# Mutations in a minibinder against a Sphingobacterium VOC family protein

The starting design was a helical minibinder of 91 residues that lay across the strands and adjoining loops of its target, a VOC family protein from Sphingobacterium. None of the binders was made or assayed; all structures and outcomes were computed.

Target sequence: MIKLRIKTNDDREFKEAVKWFEVAFNSPAYITEPDYTCFTLGGYELALYPEKDEVLEKPRTNMAYVGVKDISTIFNRLISMGANVVQKPFVLGGQIMIARVRDPFGHILCLIDDPSYT

Starting binder sequence: SKKKKKRKKKYKKLLKLAKKALFKIVKLMRKGKDKEAAELLKYFSENILDKLDKEIDEAEEDGDPEAEKLKEKYQNYYAFKLYMENRKANQ

A model of the two together, with the target as the first chain:
Amino acid sequence: MIKLRIKTNDDREFKEAVKWFEVAFNSPAYITEPDYTCFTLGGYELALYPEKDEVLEKPRTNMAYVGVKDISTIFNRLISMGANVVQKPFVLGGQIMIARVRDPFGHILCLIDDPSYT
Amino acid sequence: SKKKKKRKKKYKKLLKLAKKALFKIVKLMRKGKDKEAAELLKYFSENILDKLDKEIDEAEEDGDPEAEKLKEKYQNYYAFKLYMENRKANQ
Repeated sequence: MIKLRIKTNDDREFKEAVKWFEVAFNSPAYITEPDYTCFTLGGYELALYPEKDEVLEKPRTNMAYVGVKDISTIFNRLISMGANVVQKPFVLGGQIMIARVRDPFGHILCLIDDPSYT
Repeated sequence: SKKKKKRKKKYKKLLKLAKKALFKIVKLMRKGKDKEAAELLKYFSENILDKLDKEIDEAEEDGDPEAEKLKEKYQNYYAFKLYMENRKANQ
């Protein structure tokens, strides 16, 4: 399970983030609990956790990845929904493609497209 | 400066090792050699990524303009590490 901590000031901001992910990935939340929300995205589970305080982890490792198919289509959709480009889709190695965006909540999302993983 | 030149040599070496390790890890996984791939992934994390992370910290403290580019490259390899660590759970 992939975990993403989303810095929010209250429950309303967290619900806005959840909705953005639902629309962005065309996938309703699978489980909604007071302390986390889960999605099934690209065959993986993604869990969002609200975080009220500054994350103490190093910023360069405070990221999540989402397994996707057709990375260019997904990348372009996220940008159209308010995400900012960090790194356009490219081949990292071994046919694995990666792209990075900054979501509207300030977090780095890494899209990974691995054709060899079904 | 000597300090900046030494850091650049170390960055180049670590990035070259990271690329080589990435290709080998993928090749091992495609051959079904999961245990060997996991061992190399651990080496990749502890001996390449952790060292890059430390060098980036030092570059930031020194105001080295190359720190941002190195962070970008580091983040690609770190995302690969996370992906590979979670890959088995979905097969």

Helix 3 of the binder supplied most of the interface, running from target Arg60 and Arg100 past Met63, Tyr65 and Ile96 to Asp114 and Tyr117. Acidic residues on helix 2 paired with target Lys58 and Arg60, while Leu22 on helix 1 rested against target Leu92 and Gly93. Each candidate was derived from the running best and compared with it.

## Q75W/Y83N/N86M

Q75W/Y83N/N86M was predicted to be favorable for binding and became the running best. On helix 3, Trp75 kept the glutamine's contact with target Met63, lost Arg60, and hydrogen-bonded to Arg100 through its own backbone. Asn83 gave up target Tyr44 and Tyr65 and gained Ile96, retaining the hydrogen bond to Asp114. Where Asn86 had scarcely reached the target, Met86 lay against Gly43, Tyr44 and Tyr117.

Helix 2 also lost its salt bridges to target Lys58. A flexible, nonpolar methionine suits aromatic surroundings and may have offset the losses, but no mutation was tried alone.

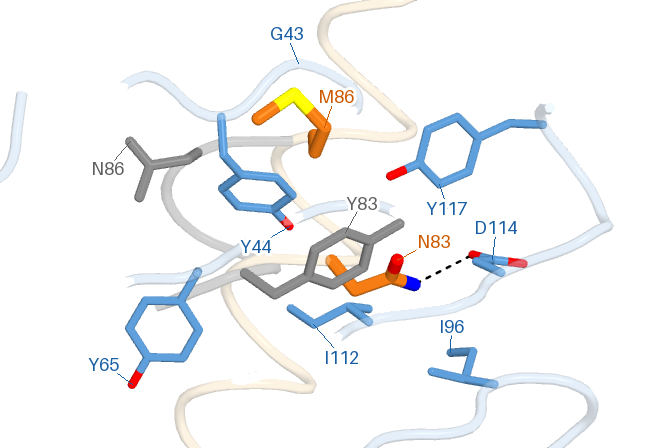
Y83N/N86M near target Tyr44, Asp114 and Tyr117, with old side chains gray, new ones orange and target residues blue. Throughout, dashed lines are the polar contacts of just the one model drawn; the text counts only contacts that most of the models share.

## R87S

The prediction for R87S was severely impaired binding. Arg87, late in helix 3, had formed a salt bridge with target Asp114, hydrogen-bonded to Ser116 and leaned on Tyr117. The variant could not be placed reliably, probably because a short, neutral serine cannot replace these interactions.

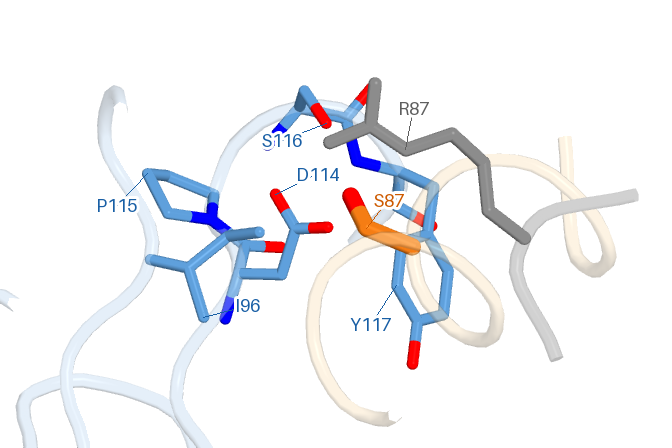
R87S overlaid on the earlier pose, near target Asp114, Ser116 and Tyr117.

## W75S/N76F/A79W

The W75S/N76F/A79W variant was predicted to bind far less strongly. Along helix 3, Trp75 had contacted target Met63, Asn76 had hydrogen-bonded to Arg100, and Ala79 had touched Tyr65. No dependable pose emerged. Lost packing at 75, lost polarity at 76 and crowding at 79 were all plausible causes.

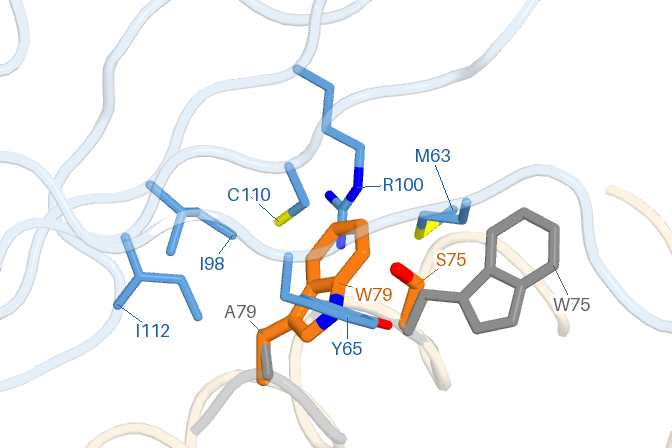
W75S/A79W overlaid on the earlier pose, near target Met63, Tyr65 and Arg100.

## N76D/N83Y

With N76D/N83Y, predicted binding deteriorated sharply relative to the running best. Binder Asn76 and Asn83 had hydrogen-bonded to target Arg100 and Asp114, respectively, and their replacements could not be located with confidence. The contacts did not explain the result: aspartate might pair with arginine, and the starting design had accommodated Tyr83.

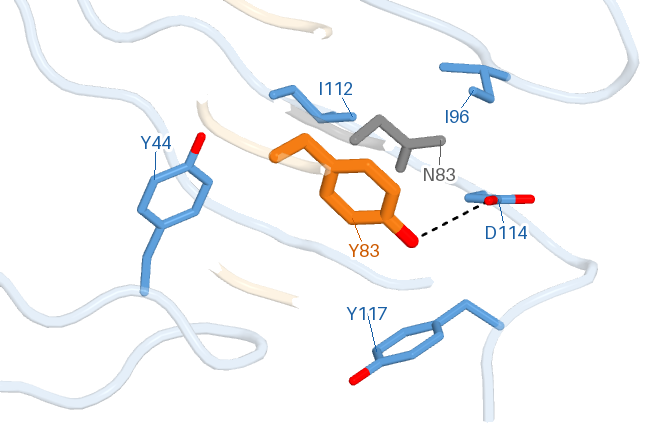
N83Y beside target Tyr44, Ile112 and Asp114.

## N76L/A79L

Should the binder carry N76L/A79L, its affinity was expected to fall steeply. The binding mode became uncertain. Leucine cannot reproduce the side-chain hydrogen bond from binder Asn76 to target Arg100, and it may also have been too bulky where Ala79 had met target Tyr65.

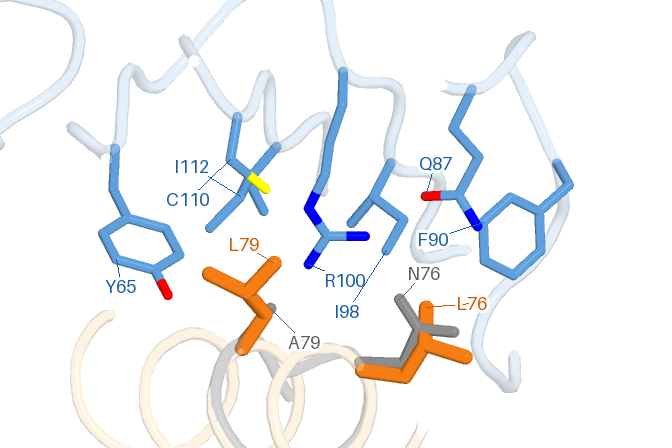
N76L/A79L overlaid on the earlier pose, near target Tyr65, Ile98 and Arg100.

## R87N

In the modelled complex, R87N was a strongly affinity-reducing change, leaving no credible pose. Asparagine can form hydrogen bonds but lacks the charge and reach that Arg87 had brought to target Asp114 and Ser116. Polarity alone therefore appeared insufficient at this loop.

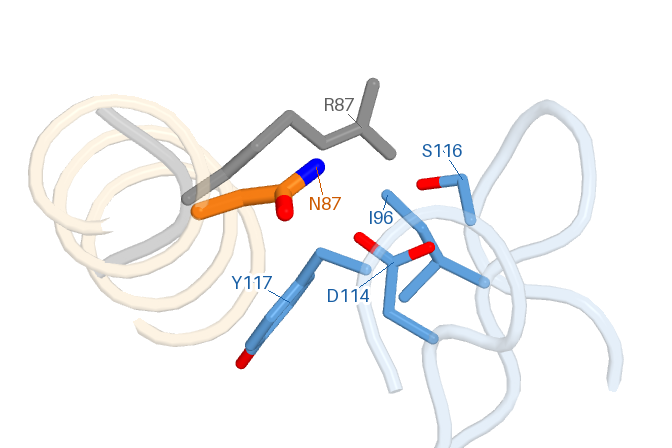
R87N overlaid on the earlier pose, near target Asp114, Ser116 and Tyr117.

## L22Y/F80I

L22Y/F80I was computed to be highly unfavorable. Leu22 on helix 1 and Phe80 on helix 3 had converged on target Leu92, with Phe80 also covering Ile96. The new contacts were unresolved. A larger tyrosine and a shorter, branched isoleucine may have fitted this hydrophobic patch poorly.

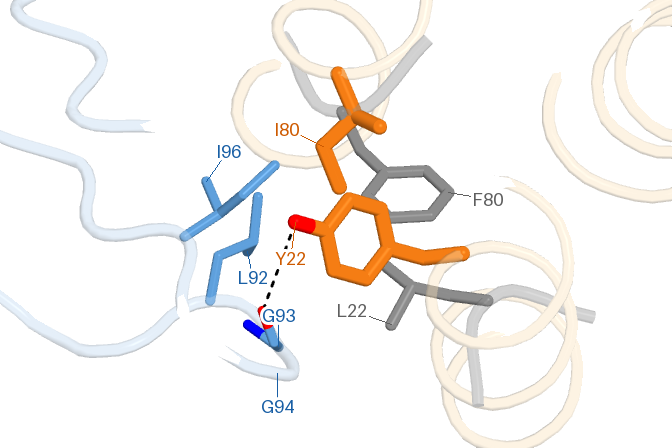
L22Y/F80I beside target Leu92, Gly93 and Ile96.

## L22Y/F80V

Modelling of L22Y/F80V indicated greatly impaired binding, again without a trustworthy pose. Valine offers much less surface than Phe80 had presented to target Leu92 and Ile96. Because this candidate shared L22Y with the previous one, the tyrosine could equally have caused both losses.

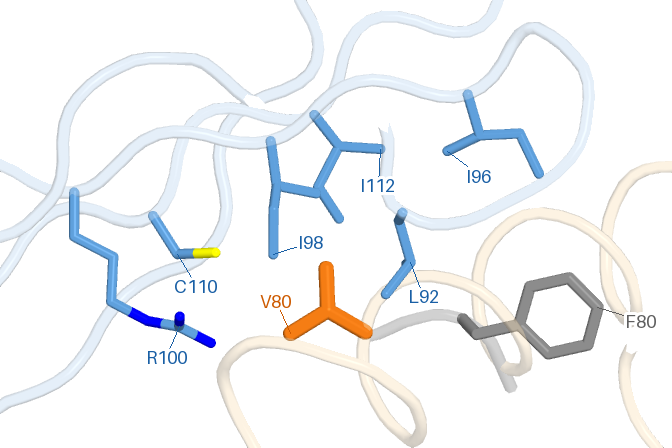
F80V overlaid on the earlier pose, near target Leu92, Ile96 and Ile98.

## Y78M

The Y78M variant was predicted to bind about as strongly as the running best and was not carried forward. Tyr78 on helix 3 had rested on target Tyr65, which methionine only grazed, while binder Ala79 gained contact with target Ile112. The ring at 78 seemed dispensable, or its loss was compensated.

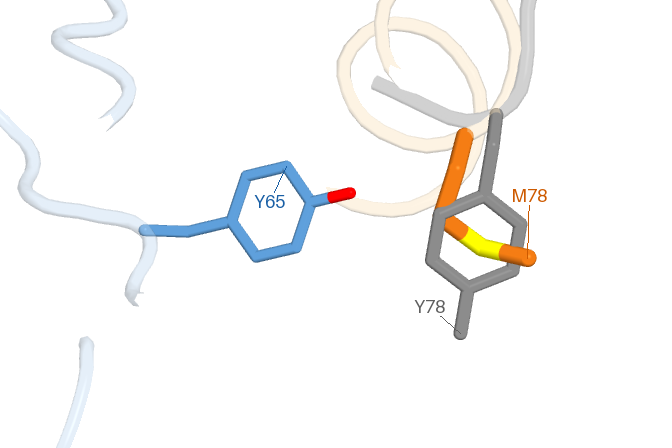
Y78M beside target Tyr65.

## W75I

For W75I, computed binding deteriorated greatly, and the binder had no well-defined placement. Trp75 had covered target Met63 and bonded to Arg100 through its backbone. Isoleucine retains that backbone and is hydrophobic, so the loss suggested a problem of shape, such as its shorter reach or its branching near the helix.

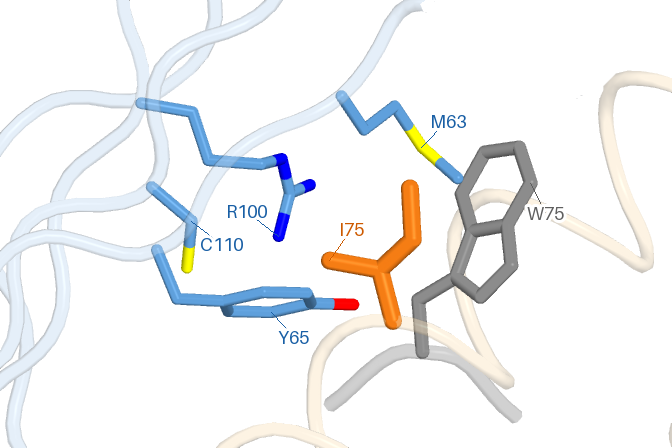
W75I beside target Met63, Tyr65 and Arg100.

## L22K/N76E/L82T

With L22K/N76E/L82T, affinity was expected to drop substantially. Binder Leu22 and Leu82 had made nonpolar contacts with target Leu92 and Tyr65, and Asn76 had sat against Ile98 and Arg100. No reliable complex was obtained. A charge beside Leu92, a longer side chain at 76 or a polar group against Tyr65 could each have contributed.

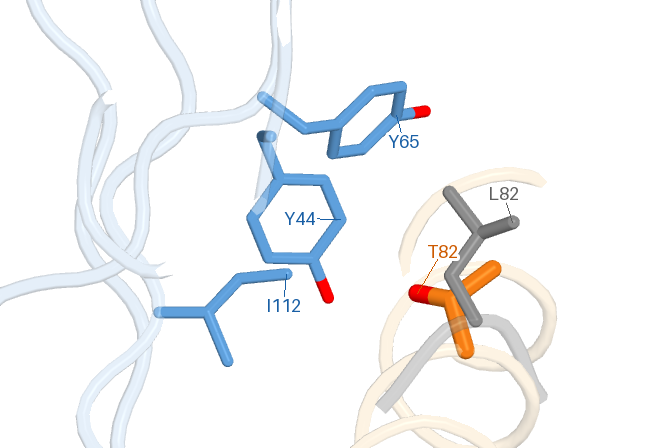
L82T overlaid on the earlier pose, near target Tyr44, Tyr65 and Ile112.

## L82W/R87F

L82W/R87F was modelled as a severely affinity-reducing change, with the binder's position left in doubt. Phenylalanine might preserve the packing of Arg87 against target Tyr117, but not its bonds to Asp114 and Ser116. Tryptophan may additionally have crowded target Tyr65, where Leu82 had fitted.

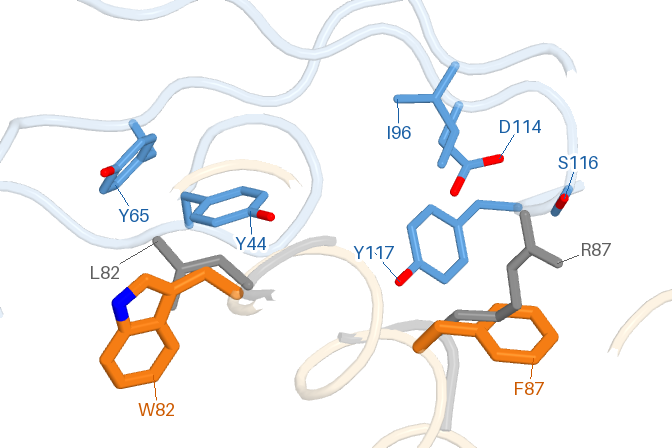
L82W/R87F beside target Tyr65, Asp114 and Tyr117.

## N76E/R87I

N76E/R87I was very unfavorable in the prediction and gave no convincing pose. It altered two polar links from helix 3, to target Arg100 and Asp114. Any attraction between glutamate and Arg100 was apparently too little to rescue a binder lacking the Arg87 salt bridge.

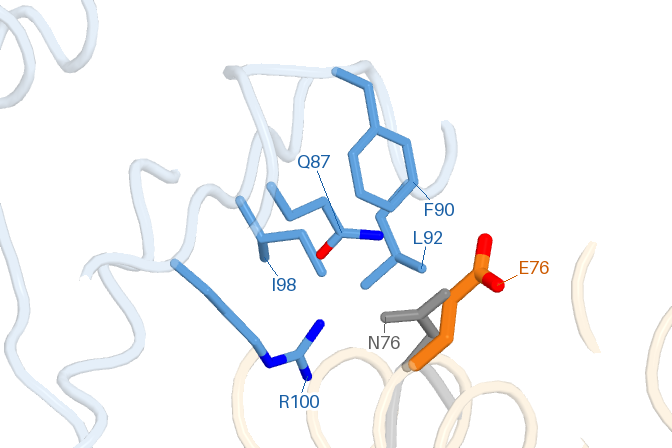
N76E overlaid on the earlier pose, near target Gln87, Phe90 and Arg100.

## V26S/N83L

The computed result for V26S/N83L was heavily impaired binding. Val26 on helix 1 had touched target Gly93 and Gly94, and binder Asn83 had hydrogen-bonded to Asp114. The new arrangement was uncertain, but leucine may have left that carboxylate short of a partner, while serine offered the glycines less nonpolar surface.

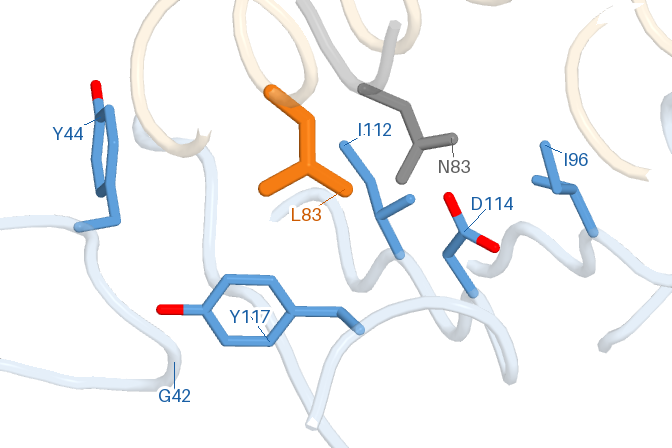
N83L beside target Tyr44, Ile112 and Asp114.

## F80V/R87Y

The F80V/R87Y variant was predicted to bind much less strongly. Val80 kept the phenylalanine's contact with target Ile96 but exchanged Leu92 for Ile112. Tyr87 still met target Tyr117, without the arginine's bonds to Asp114 and Ser116.

The binder shifted, gaining contacts around target Leu92, Gly94 and Ile96 while its Trp75, Tyr78 and Leu82 parted from target Met63 and Tyr65. The new packing seemed a poor substitute for the old.

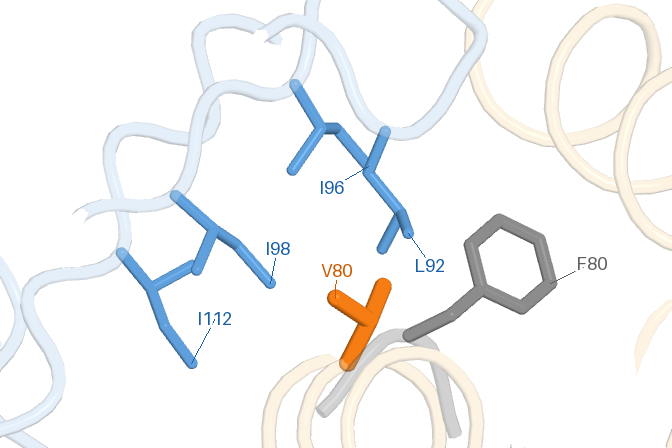
F80V beside target Leu92, Ile96 and Ile112.

## Y78G/M84V/R87K

Relative to the running best, modelled binding deteriorated drastically with Y78G/M84V/R87K, and no pose could be trusted. Binder Tyr78 had contacted target Tyr65, whereas Met84 had only brushed Ile96. Lysine kept the charge facing target Asp114 but lacks arginine's broad hydrogen-bonding group. Glycine and valine may also have destabilized helix 3, so lysine could not be blamed alone.

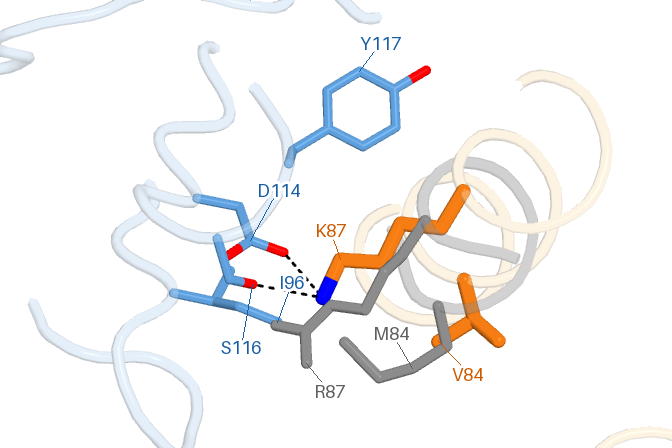
M84V/R87K overlaid on the earlier pose, near target Ile96, Asp114 and Tyr117.

## N83H

With N83H in the binder, affinity was expected to rise, and this candidate became the running best. Like the asparagine, His83 contacted target Ile112 and hydrogen-bonded to Asp114. It lost Ile96 but added packing and a hydrogen bond with Tyr44, so its compact polar ring probably helped by bridging two partners. Elsewhere, binder Asn76 gained a hydrogen bond to target Gln87 and contact with Phe90, while on helix 1 Leu22 reached target Gly93 and Val26 eased away from Gly94.

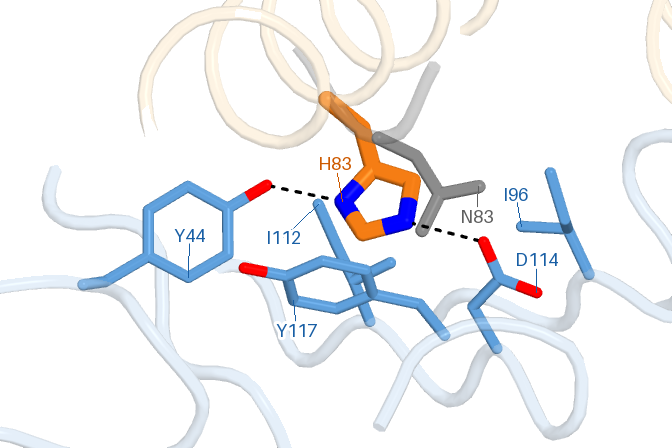
N83H beside target Tyr44, Ile112 and Asp114.

## V26L/L82V

V26L/L82V was an affinity-enhancing change in the modelled complex and was carried forward. Val26 had only skimmed target Gly94, whereas the longer Leu26 settled against Gly93, as did binder Phe23. Val82 preserved the leucine's contact with target Tyr65. Glycines leave their backbone accessible, so closer packing by helix 1 was a plausible explanation, although the mutations were not separated.

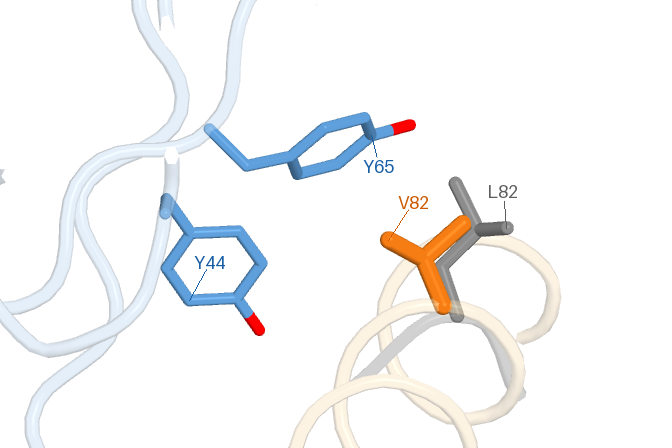
L82V beside target Tyr44 and Tyr65.

## Final design and target preferences

The overall best design carried V26L/Q75W/L82V/Y83H/N86M. It was predicted to bind far better than the starting design, through a confidently modelled interface.

Final binder sequence: SKKKKKRKKKYKKLLKLAKKALFKILKLMRKGKDKEAAELLKYFSENILDKLDKEIDEAEEDGDPEAEKLKEKYWNYYAFKVHMEMRKANQ

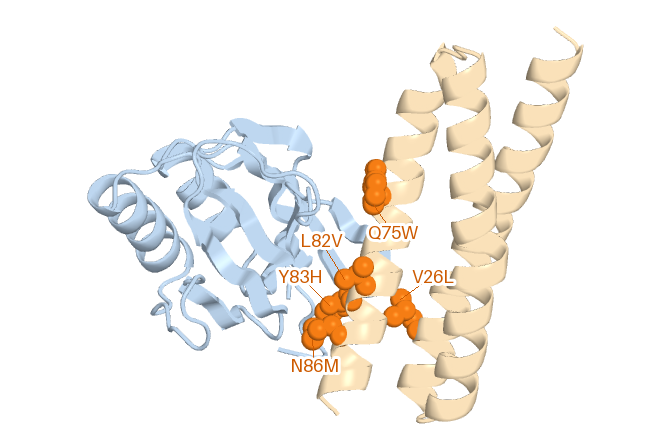
The final complex, with the target pale blue, the binder pale orange and side chains differing from the start as orange spheres.

The predictions favored an interface carried by helix 3, with three polar anchors: Arg87 against target Asp114, Ser116 and Tyr117; His83 between target Tyr44 and Asp114; and Asn76 at target Gln87 and Arg100. Single mutations supported the first two, whereas Asn76 was only changed in combination.

Around these anchors, they favored nonpolar side chains of fitting size: tryptophan at 75 over target Met63, phenylalanine at 80 over Leu92 and Ile96, valine or leucine at 82 on Tyr65, and methionine at 86 by Tyr44 and Tyr117. Leucines at binder positions 22 and 26 suited target Leu92 and Gly93, and position 78 tolerated methionine.

The predictions argued most directly against short, neutral replacements for binder Arg87 and against isoleucine at 75. Less certainly, since the evidence came from combined mutations, they disfavored bulk at 79, smaller side chains at 80, tyrosine or lysine at 22, leucine at 83 and replacement of Asn76.